# Nanobody design against an archaeal S-adenosylmethionine decarboxylase proenzyme

Target sequence: MGALGYNIFADMYGCDNVLDDVEYLRGVMKEAAIKGNMSIVRTIFHRYETHGVTGVVIVKESHLAIHTWPEYSFASVDIFLCGTKSNPYEALKYIELKLRPKKVYTHSIERGMAIEYERIK

Starting nanobody (VHH), numbered sequentially along the chain, as is the target: EVQLVESGGGLVRAGGSLRLSCAASLRTYRSSFQAMGWFRQDPGKEREFVAAISLSDGSTSYPDSVKGRFTISKDNARNAVYLQMNNLKPEDTAVYYCAVGYSFSSMEQLYAYWGQGTQVTVSS

In silico complex, binder last:
Amino acid sequence: MGALGYNIFADMYGCDNVLDDVEYLRGVMKEAAIKGNMSIVRTIFHRYETHGVTGVVIVKESHLAIHTWPEYSFASVDIFLCGTKSNPYEALKYIELKLRPKKVYTHSIERGMAIEYERIK
Amino acid sequence: EVQLVESGGGLVRAGGSLRLSCAASLRTYRSSFQAMGWFRQDPGKEREFVAAISLSDGSTSYPDSVKGRFTISKDNARNAVYLQMNNLKPEDTAVYYCAVGYSFSSMEQLYAYWGQGTQVTVSS
Repeated sequence: MGALGYNIFADMYGCDNVLDDVEYLRGVMKEAAIKGNMSIVRTIFHRYETHGVTGVVIVKESHLAIHTWPEYSFASVDIFLCGTKSNPYEALKYIELKLRPKKVYTHSIERGMAIEYERIK
Repeated sequence: EVQLVESGGGLVRAGGSLRLSCAASLRTYRSSFQAMGWFRQDPGKEREFVAAISLSDGSTSYPDSVKGRFTISKDNARNAVYLQMNNLKPEDTAVYYCAVGYSFSSMEQLYAYWGQGTQVTVSS
């Protein structure tokens, strides 16, 4: 492995009408972290006065985030993890099960390449 | 749901060859995969990266343990990938898993869907 960590990004379109329910989303994201074999440290969730939620679950392996636009039935999910023990796609599958998007676009990248941080040291 | 089915495993003598196949079925509500890979695992051990191929440009990656002996290839018409394994050694004995993901990587965490595996046994 040549990277310190990785991101997985998911754009979820056509979600069920749950994207403005902050306590539901907190529960979904916490359980997703558990399904992904992560250790929860804390959560911070904010519901905006107009629409939408921003939430972060801090885990020992780094974090998960969600941002919702209920007016567009859209959620963006970010997962950033380090180490080799987590199952991020199990977390993502659980979020998909609970939000029920009609379409999901997924992208991932490696972060902190050893060839660069060792070379520049 | 995305389903992956591996085939082509079996028993072979050391020095022999096998060709593994993996066929994928796709669902319309997902973005296109960017990579397919092969991993292998002995019971009770961590999965080991074996080979990956980029579905966009055909680039391949292998660990030193199989480089020069194993070749991954793709067949876009059949939605399939293959692993040609030559000069097999007893240490290549494992269950071999096919996987798909959204980036070209050797990291198993970046593969979203996995097959159920096919056994390869190399006798001395």

All structures and reported effects on binding are computational predictions, not experimental measurements.

## CDR1 and CDR3 along the target's strands and Tyr89

Round 1 makes the CDR1 replacement Tyr29→Ser, which is expected to enhance affinity. The binder's tyrosine packs against target Lys102 and Lys103, whereas the serine forms a main-chain hydrogen bond with target Val104. Since that bond needs no particular side chain, the benefit may come from removing a bulky ring and letting the loop settle against the target strand. This variant becomes the current lead.

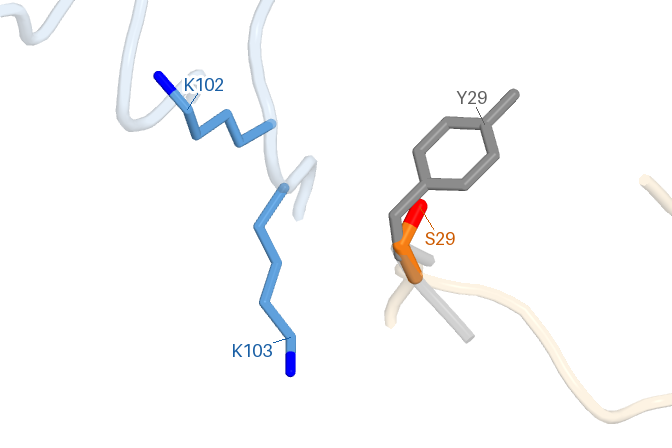
Tyr29→Ser beside target Lys102 and Lys103, with the old side chain in gray, the new one in orange and target residues in blue. Only one of the repeated predictions is pictured each time, with dashes for its possible hydrogen bonds; the description keeps to bonds found in a majority of the models.

Round 2 tests Ala112→Phe in CDR3, and predicted binding is much weaker. The alanine rests against target Tyr89, on a helix, but with phenylalanine the complex cannot be modelled reliably. A space that suits a methyl group may be too tight for a ring. The current lead is kept.

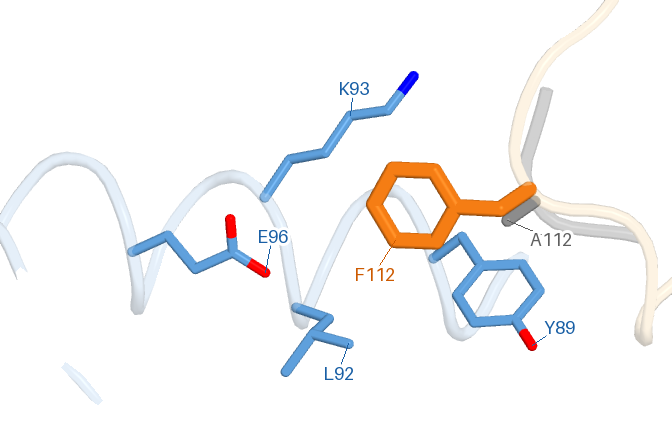
Ala112→Phe with target Tyr89, Leu92, Lys93 and Glu96.

In round 3, the CDR1 replacement Ser31→Leu is strongly disfavored by the calculation. The serine lies against target Tyr105 and hydrogen-bonds to the target backbone, whereas leucine finds no lasting contact. The bond between binder Ser29 and target Val104 also disappears, although binder Tyr113 now meets target Lys93. A larger, nonpolar side chain seems to push CDR1 off the strand.

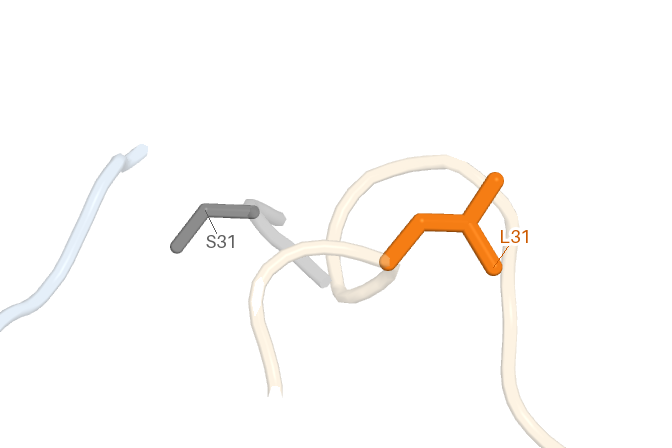
Ser31→Leu, with the old binder superimposed on the new pose and no target residue near enough to be drawn.

Round 4 introduces Ser105→Gln in CDR3, and the variant is expected to be a much weaker binder. The serine hydrogen-bonds to target Glu110, while the glutamine variant has no dependable binding pose. Glutamine can also donate hydrogen bonds, so polarity alone appears insufficient, and the short reach of serine may matter.

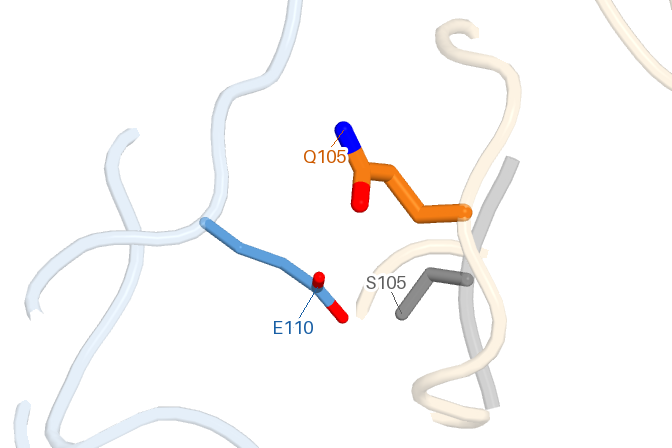
Ser105→Gln next to target Glu110.

In round 5, Tyr111→Asn in CDR3 is expected to reduce affinity sharply. The tyrosine only grazes target Tyr89, yet the asparagine variant cannot be placed on the target with confidence. So faint a contact does not explain the loss, and the ring may instead support the shape of CDR3.

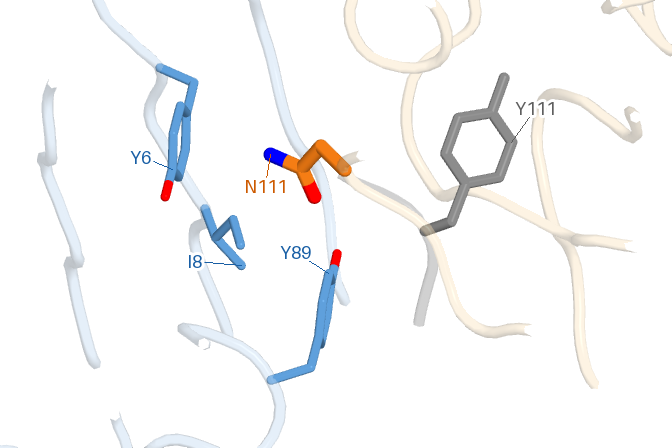
Tyr111→Asn, superimposed on the earlier design's pose, with target Tyr6, Ile8 and Tyr89.

## CDR3 at the target loop around Thr84

Round 6 makes the replacement Glu108→Arg, and predicted binding is stronger. The binder's glutamate has no persistent partner, while arginine hydrogen-bonds to the backbone of target Thr84 and to target Asn87. Its long side chain ends in a group rich in hydrogen-bond donors, which plausibly suits the acceptors of this loop. Binder Tyr102 loses its packing against target Tyr89, evidently a tolerable change. The variant, carrying Ser29 and Arg108, becomes the current lead.

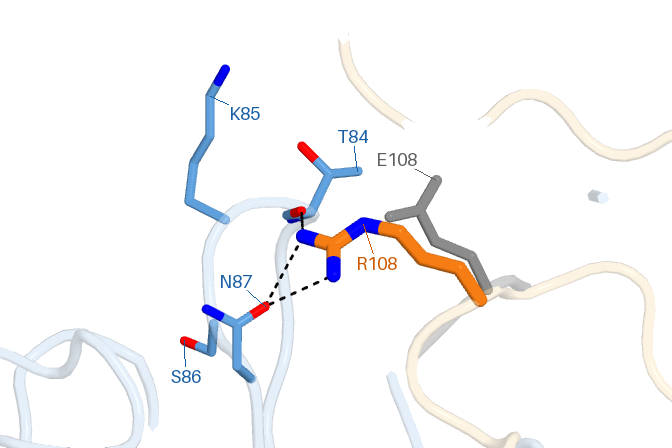
Glu108→Arg alongside target Thr84, Lys85, Ser86 and Asn87.

Round 7 tests Gln109→Ser, which is disfavored by the calculation. The glutamine packs against target Tyr6 and Pro88 and hydrogen-bonds to the backbone of Thr84. Serine keeps that packing but bonds instead to Tyr6 and the backbone of Ser86. Elsewhere, binder Tyr102 regains target Tyr89 and binder Leu110 touches target Glu110. These additions do not compensate, which suggests that glutamine's reach to the Thr84 backbone is worth more. The current lead keeps Gln109.

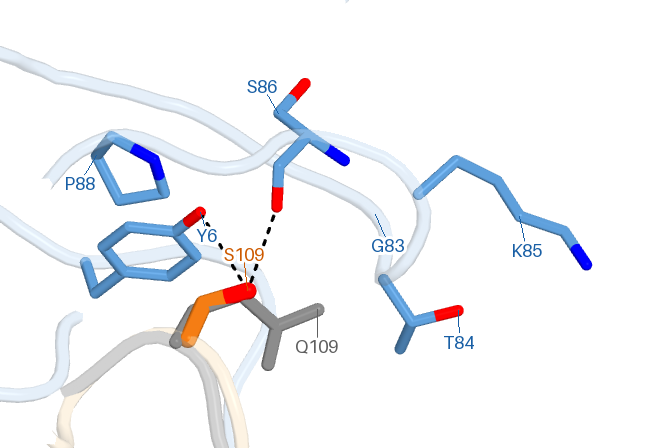
Gln109→Ser with target Tyr6, Gly83, Thr84, Lys85, Ser86 and Pro88.

## CDR3 across the target's strands

In round 8, Tyr102→Leu gives what is expected to be a far weaker binder. The binder's tyrosine lies on target Thr106 and His107, and no reliable pose emerges with leucine. Although hydrophobic, a branched aliphatic side chain probably cannot stand in for a broad, flat ring on this surface.

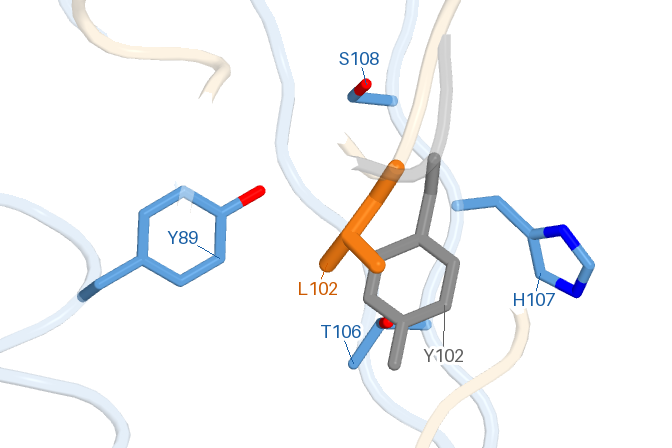
Tyr102→Leu with target Tyr89, Thr106, His107 and Ser108.

Round 9 introduces Tyr102→Phe, which is expected to reduce affinity, though less than leucine does. Phenylalanine preserves the packing on target Thr106 and His107 and adds Tyr89. Binder Ala112 and Tyr113 engage target Lys93, but binder Ser29 loses its bond to target Val104, suggesting a shift in the pose. The ring appears to supply much of what this position needs. The hydroxyl also seems to help, although no hydrogen bond to the target accounts for it.

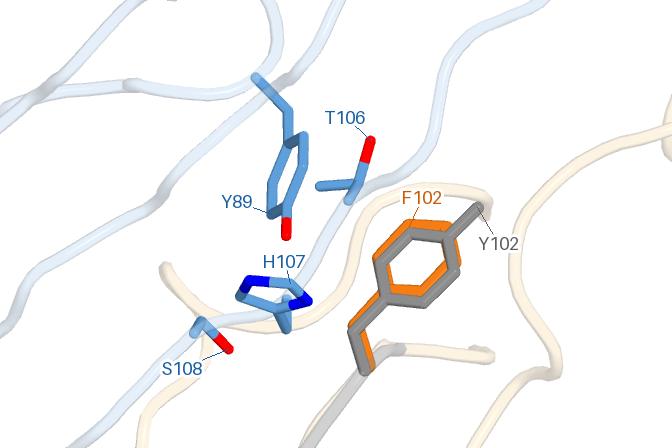
Tyr102→Phe with target Tyr89, Thr106, His107 and Ser108.

Round 10 tests Leu110→Gly, and the calculation strongly disfavors it. The binder's leucine covers target Tyr6 and Ile8, a hydrophobic patch on a strand, while the glycine variant yields no trustworthy complex. Removing the side chain probably leaves this patch uncovered and may also make CDR3 more flexible.

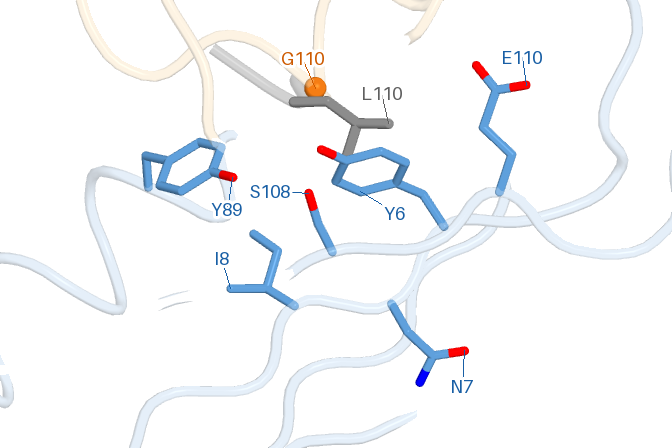
Leu110→Gly with target Tyr6, Asn7, Ile8, Tyr89, Ser108 and Glu110.

With Ser105→Leu in round 11, predicted binding is much weaker. Leucine trades the hydrogen bond to target Glu110 for packing on target Ser108, Ile109 and Glu110. Binder Tyr102 regains target Tyr89, and binder Ser103 bonds to the backbone of target Ser108. In CDR1, however, Ser29 and Ser31 lose their hold on the target strand from Val104 to Thr106. Taken with the glutamine result, this suggests that extra bulk at position 105 disturbs how the whole nanobody sits.

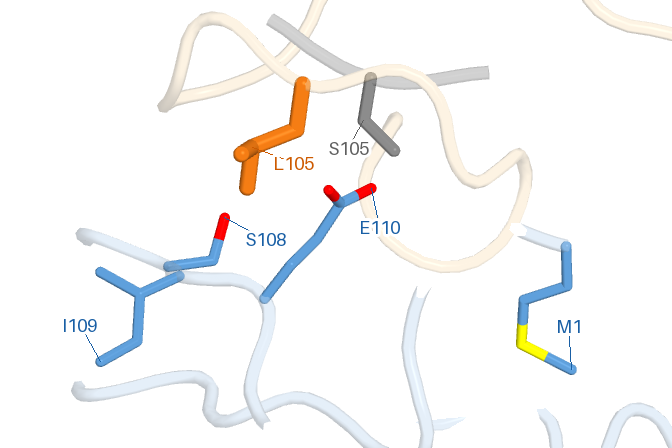
Ser105→Leu with target Met1, Ser108, Ile109 and Glu110.

## CDR3 and CDR1 near target Tyr89, Thr84 and Tyr105

In round 12, Tyr111→Ala is expected to reduce affinity greatly. The tyrosine's touch on target Tyr89 is marginal, but without the ring the binding pose again becomes uncertain. Small side chains fare poorly here whether polar or nonpolar, consistent with a structural role inside the binder.

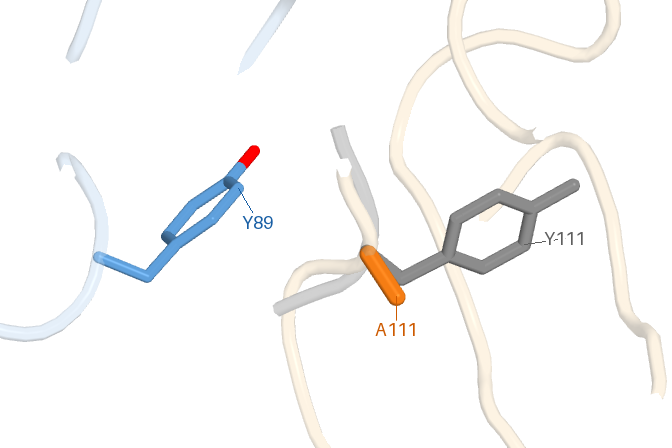
Tyr111→Ala, superimposed on the earlier design's pose, beside target Tyr89.

Round 13 makes the replacement Gln109→Thr, and the result is expected to be a much weaker binder. Threonine hydrogen-bonds to target Tyr6 and packs on Tyr6, Thr84 and Pro88, but lacks glutamine's bond to the Thr84 backbone. As with serine, binder Tyr102 picks up target Tyr89 and binder Leu110 picks up target Glu110. Both hydroxyl residues seem too short to replace glutamine. Threonine's larger penalty may reflect its branching near the backbone, since it also misses the bond that serine makes to target Ser86.

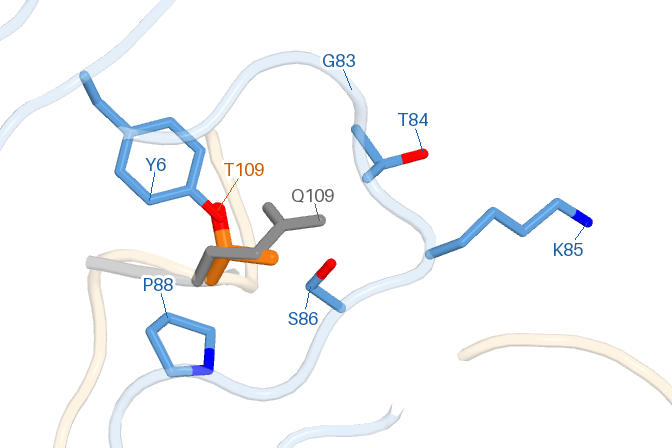
Gln109→Thr with target Tyr6, Gly83, Thr84, Lys85, Ser86 and Pro88.

Round 14 tests Ser31→Phe, for which predicted binding is far weaker. The serine's packing on target Tyr105 and its bond to the Thr106 backbone both vanish, and phenylalanine makes no stable contact in return. Binder Ser29 again lets go of target Val104, while binder Tyr102 regains target Tyr89. The resemblance to the leucine variant supports a need for a small, polar residue here.

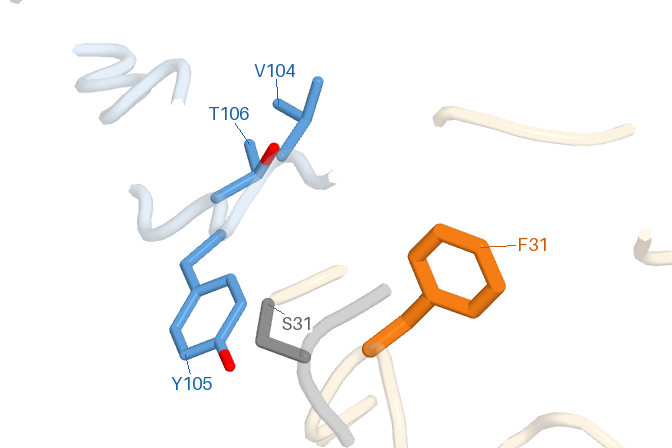
Ser31→Phe with target Val104, Tyr105 and Thr106.

In round 15, Tyr111→Phe is disfavored by the calculation, though less than asparagine or alanine. Phenylalanine brushes target Tyr89 just as tyrosine does, and binder Tyr102 recovers its own contact with that residue. Keeping the ring seems to preserve much of this position's function, but the contacts do not show why the hydroxyl helps.

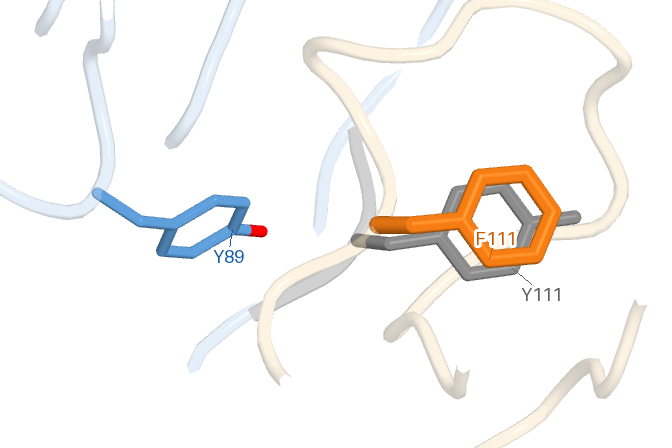
Tyr111→Phe beside target Tyr89.

Round 16 introduces Tyr111→Asp, which is expected to reduce affinity substantially. In place of the tyrosine's light contact with target Tyr89, the variant has no well-defined pose. Aspartate lacks the ring, as asparagine and alanine do, and its charge may be a further burden near hydrophobic residues. The current lead is unchanged.

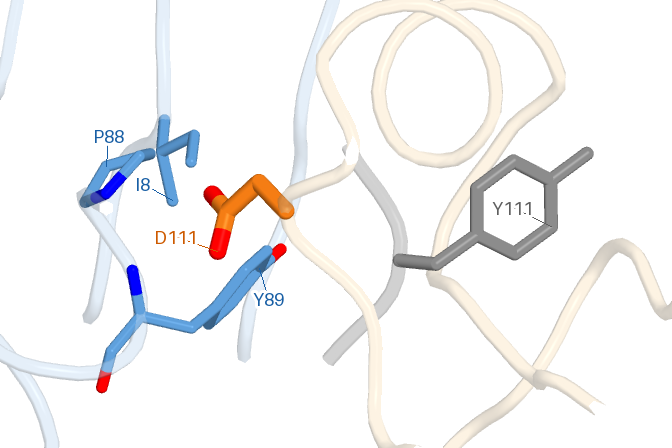
Tyr111→Asp, superimposed on the earlier design's pose, with target Ile8, Pro88 and Tyr89.

## What the predictions favor

The best design overall carries Tyr29→Ser/Glu108→Arg. Its predicted binding is much stronger than that of the starting nanobody, and its interface is modelled with moderate confidence.

Final sequence: EVQLVESGGGLVRAGGSLRLSCAASLRTSRSSFQAMGWFRQDPGKEREFVAAISLSDGSTSYPDSVKGRFTISKDNARNAVYLQMNNLKPEDTAVYYCAVGYSFSSMRQLYAYWGQGTQVTVSS

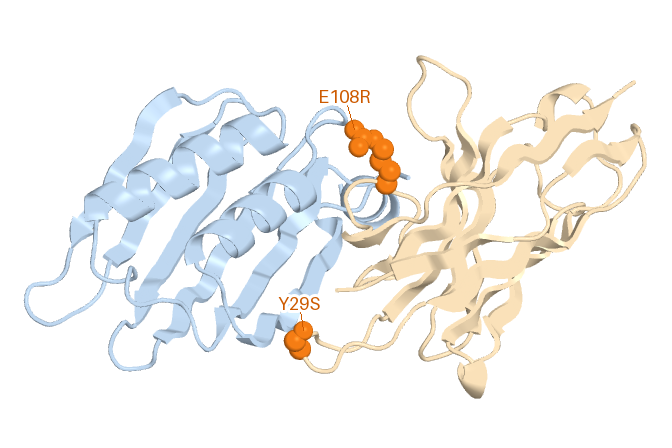
The whole final complex, with the target in pale blue, the binder in pale orange and the side chains of Tyr29→Ser/Glu108→Arg as orange spheres.

In CDR1, the predictions favor small residues that lie close to the target strand. Binder Ser29 touches target Lys103 and bonds to the Val104 backbone, while binder Ser31 meets target Tyr105 and the Thr106 backbone. Between them, binder Arg30 forms a salt bridge with target Glu96, though no round tests its importance.

In CDR3, the calculation prefers Tyr102 over target Thr106 and His107, a short hydrogen-bond donor at 105 for target Glu110, and hydrophobic Leu110 on target Tyr6 and Ile8. The target loop around Thr84 is best served by long polar side chains, here Arg108 and Gln109. Position 112 appears to need a small residue against target Tyr89, and position 111 favors tyrosine despite hardly meeting the target. Binder Ser103, bonded to target Ser108, and Met107, packed on target Met1, Tyr6 and Glu110, also contribute contacts but are untested.

The predictions argue against adding bulk at binder positions 31, 105 and 112, shortening Gln109, removing the Leu110 side chain, or giving up the ring or hydroxyl of Tyr102 or Tyr111. New contacts alone are a poor guide, since several disfavored variants gain them while loosening CDR1 from the target strand or losing Gln109's bond to the Thr84 backbone.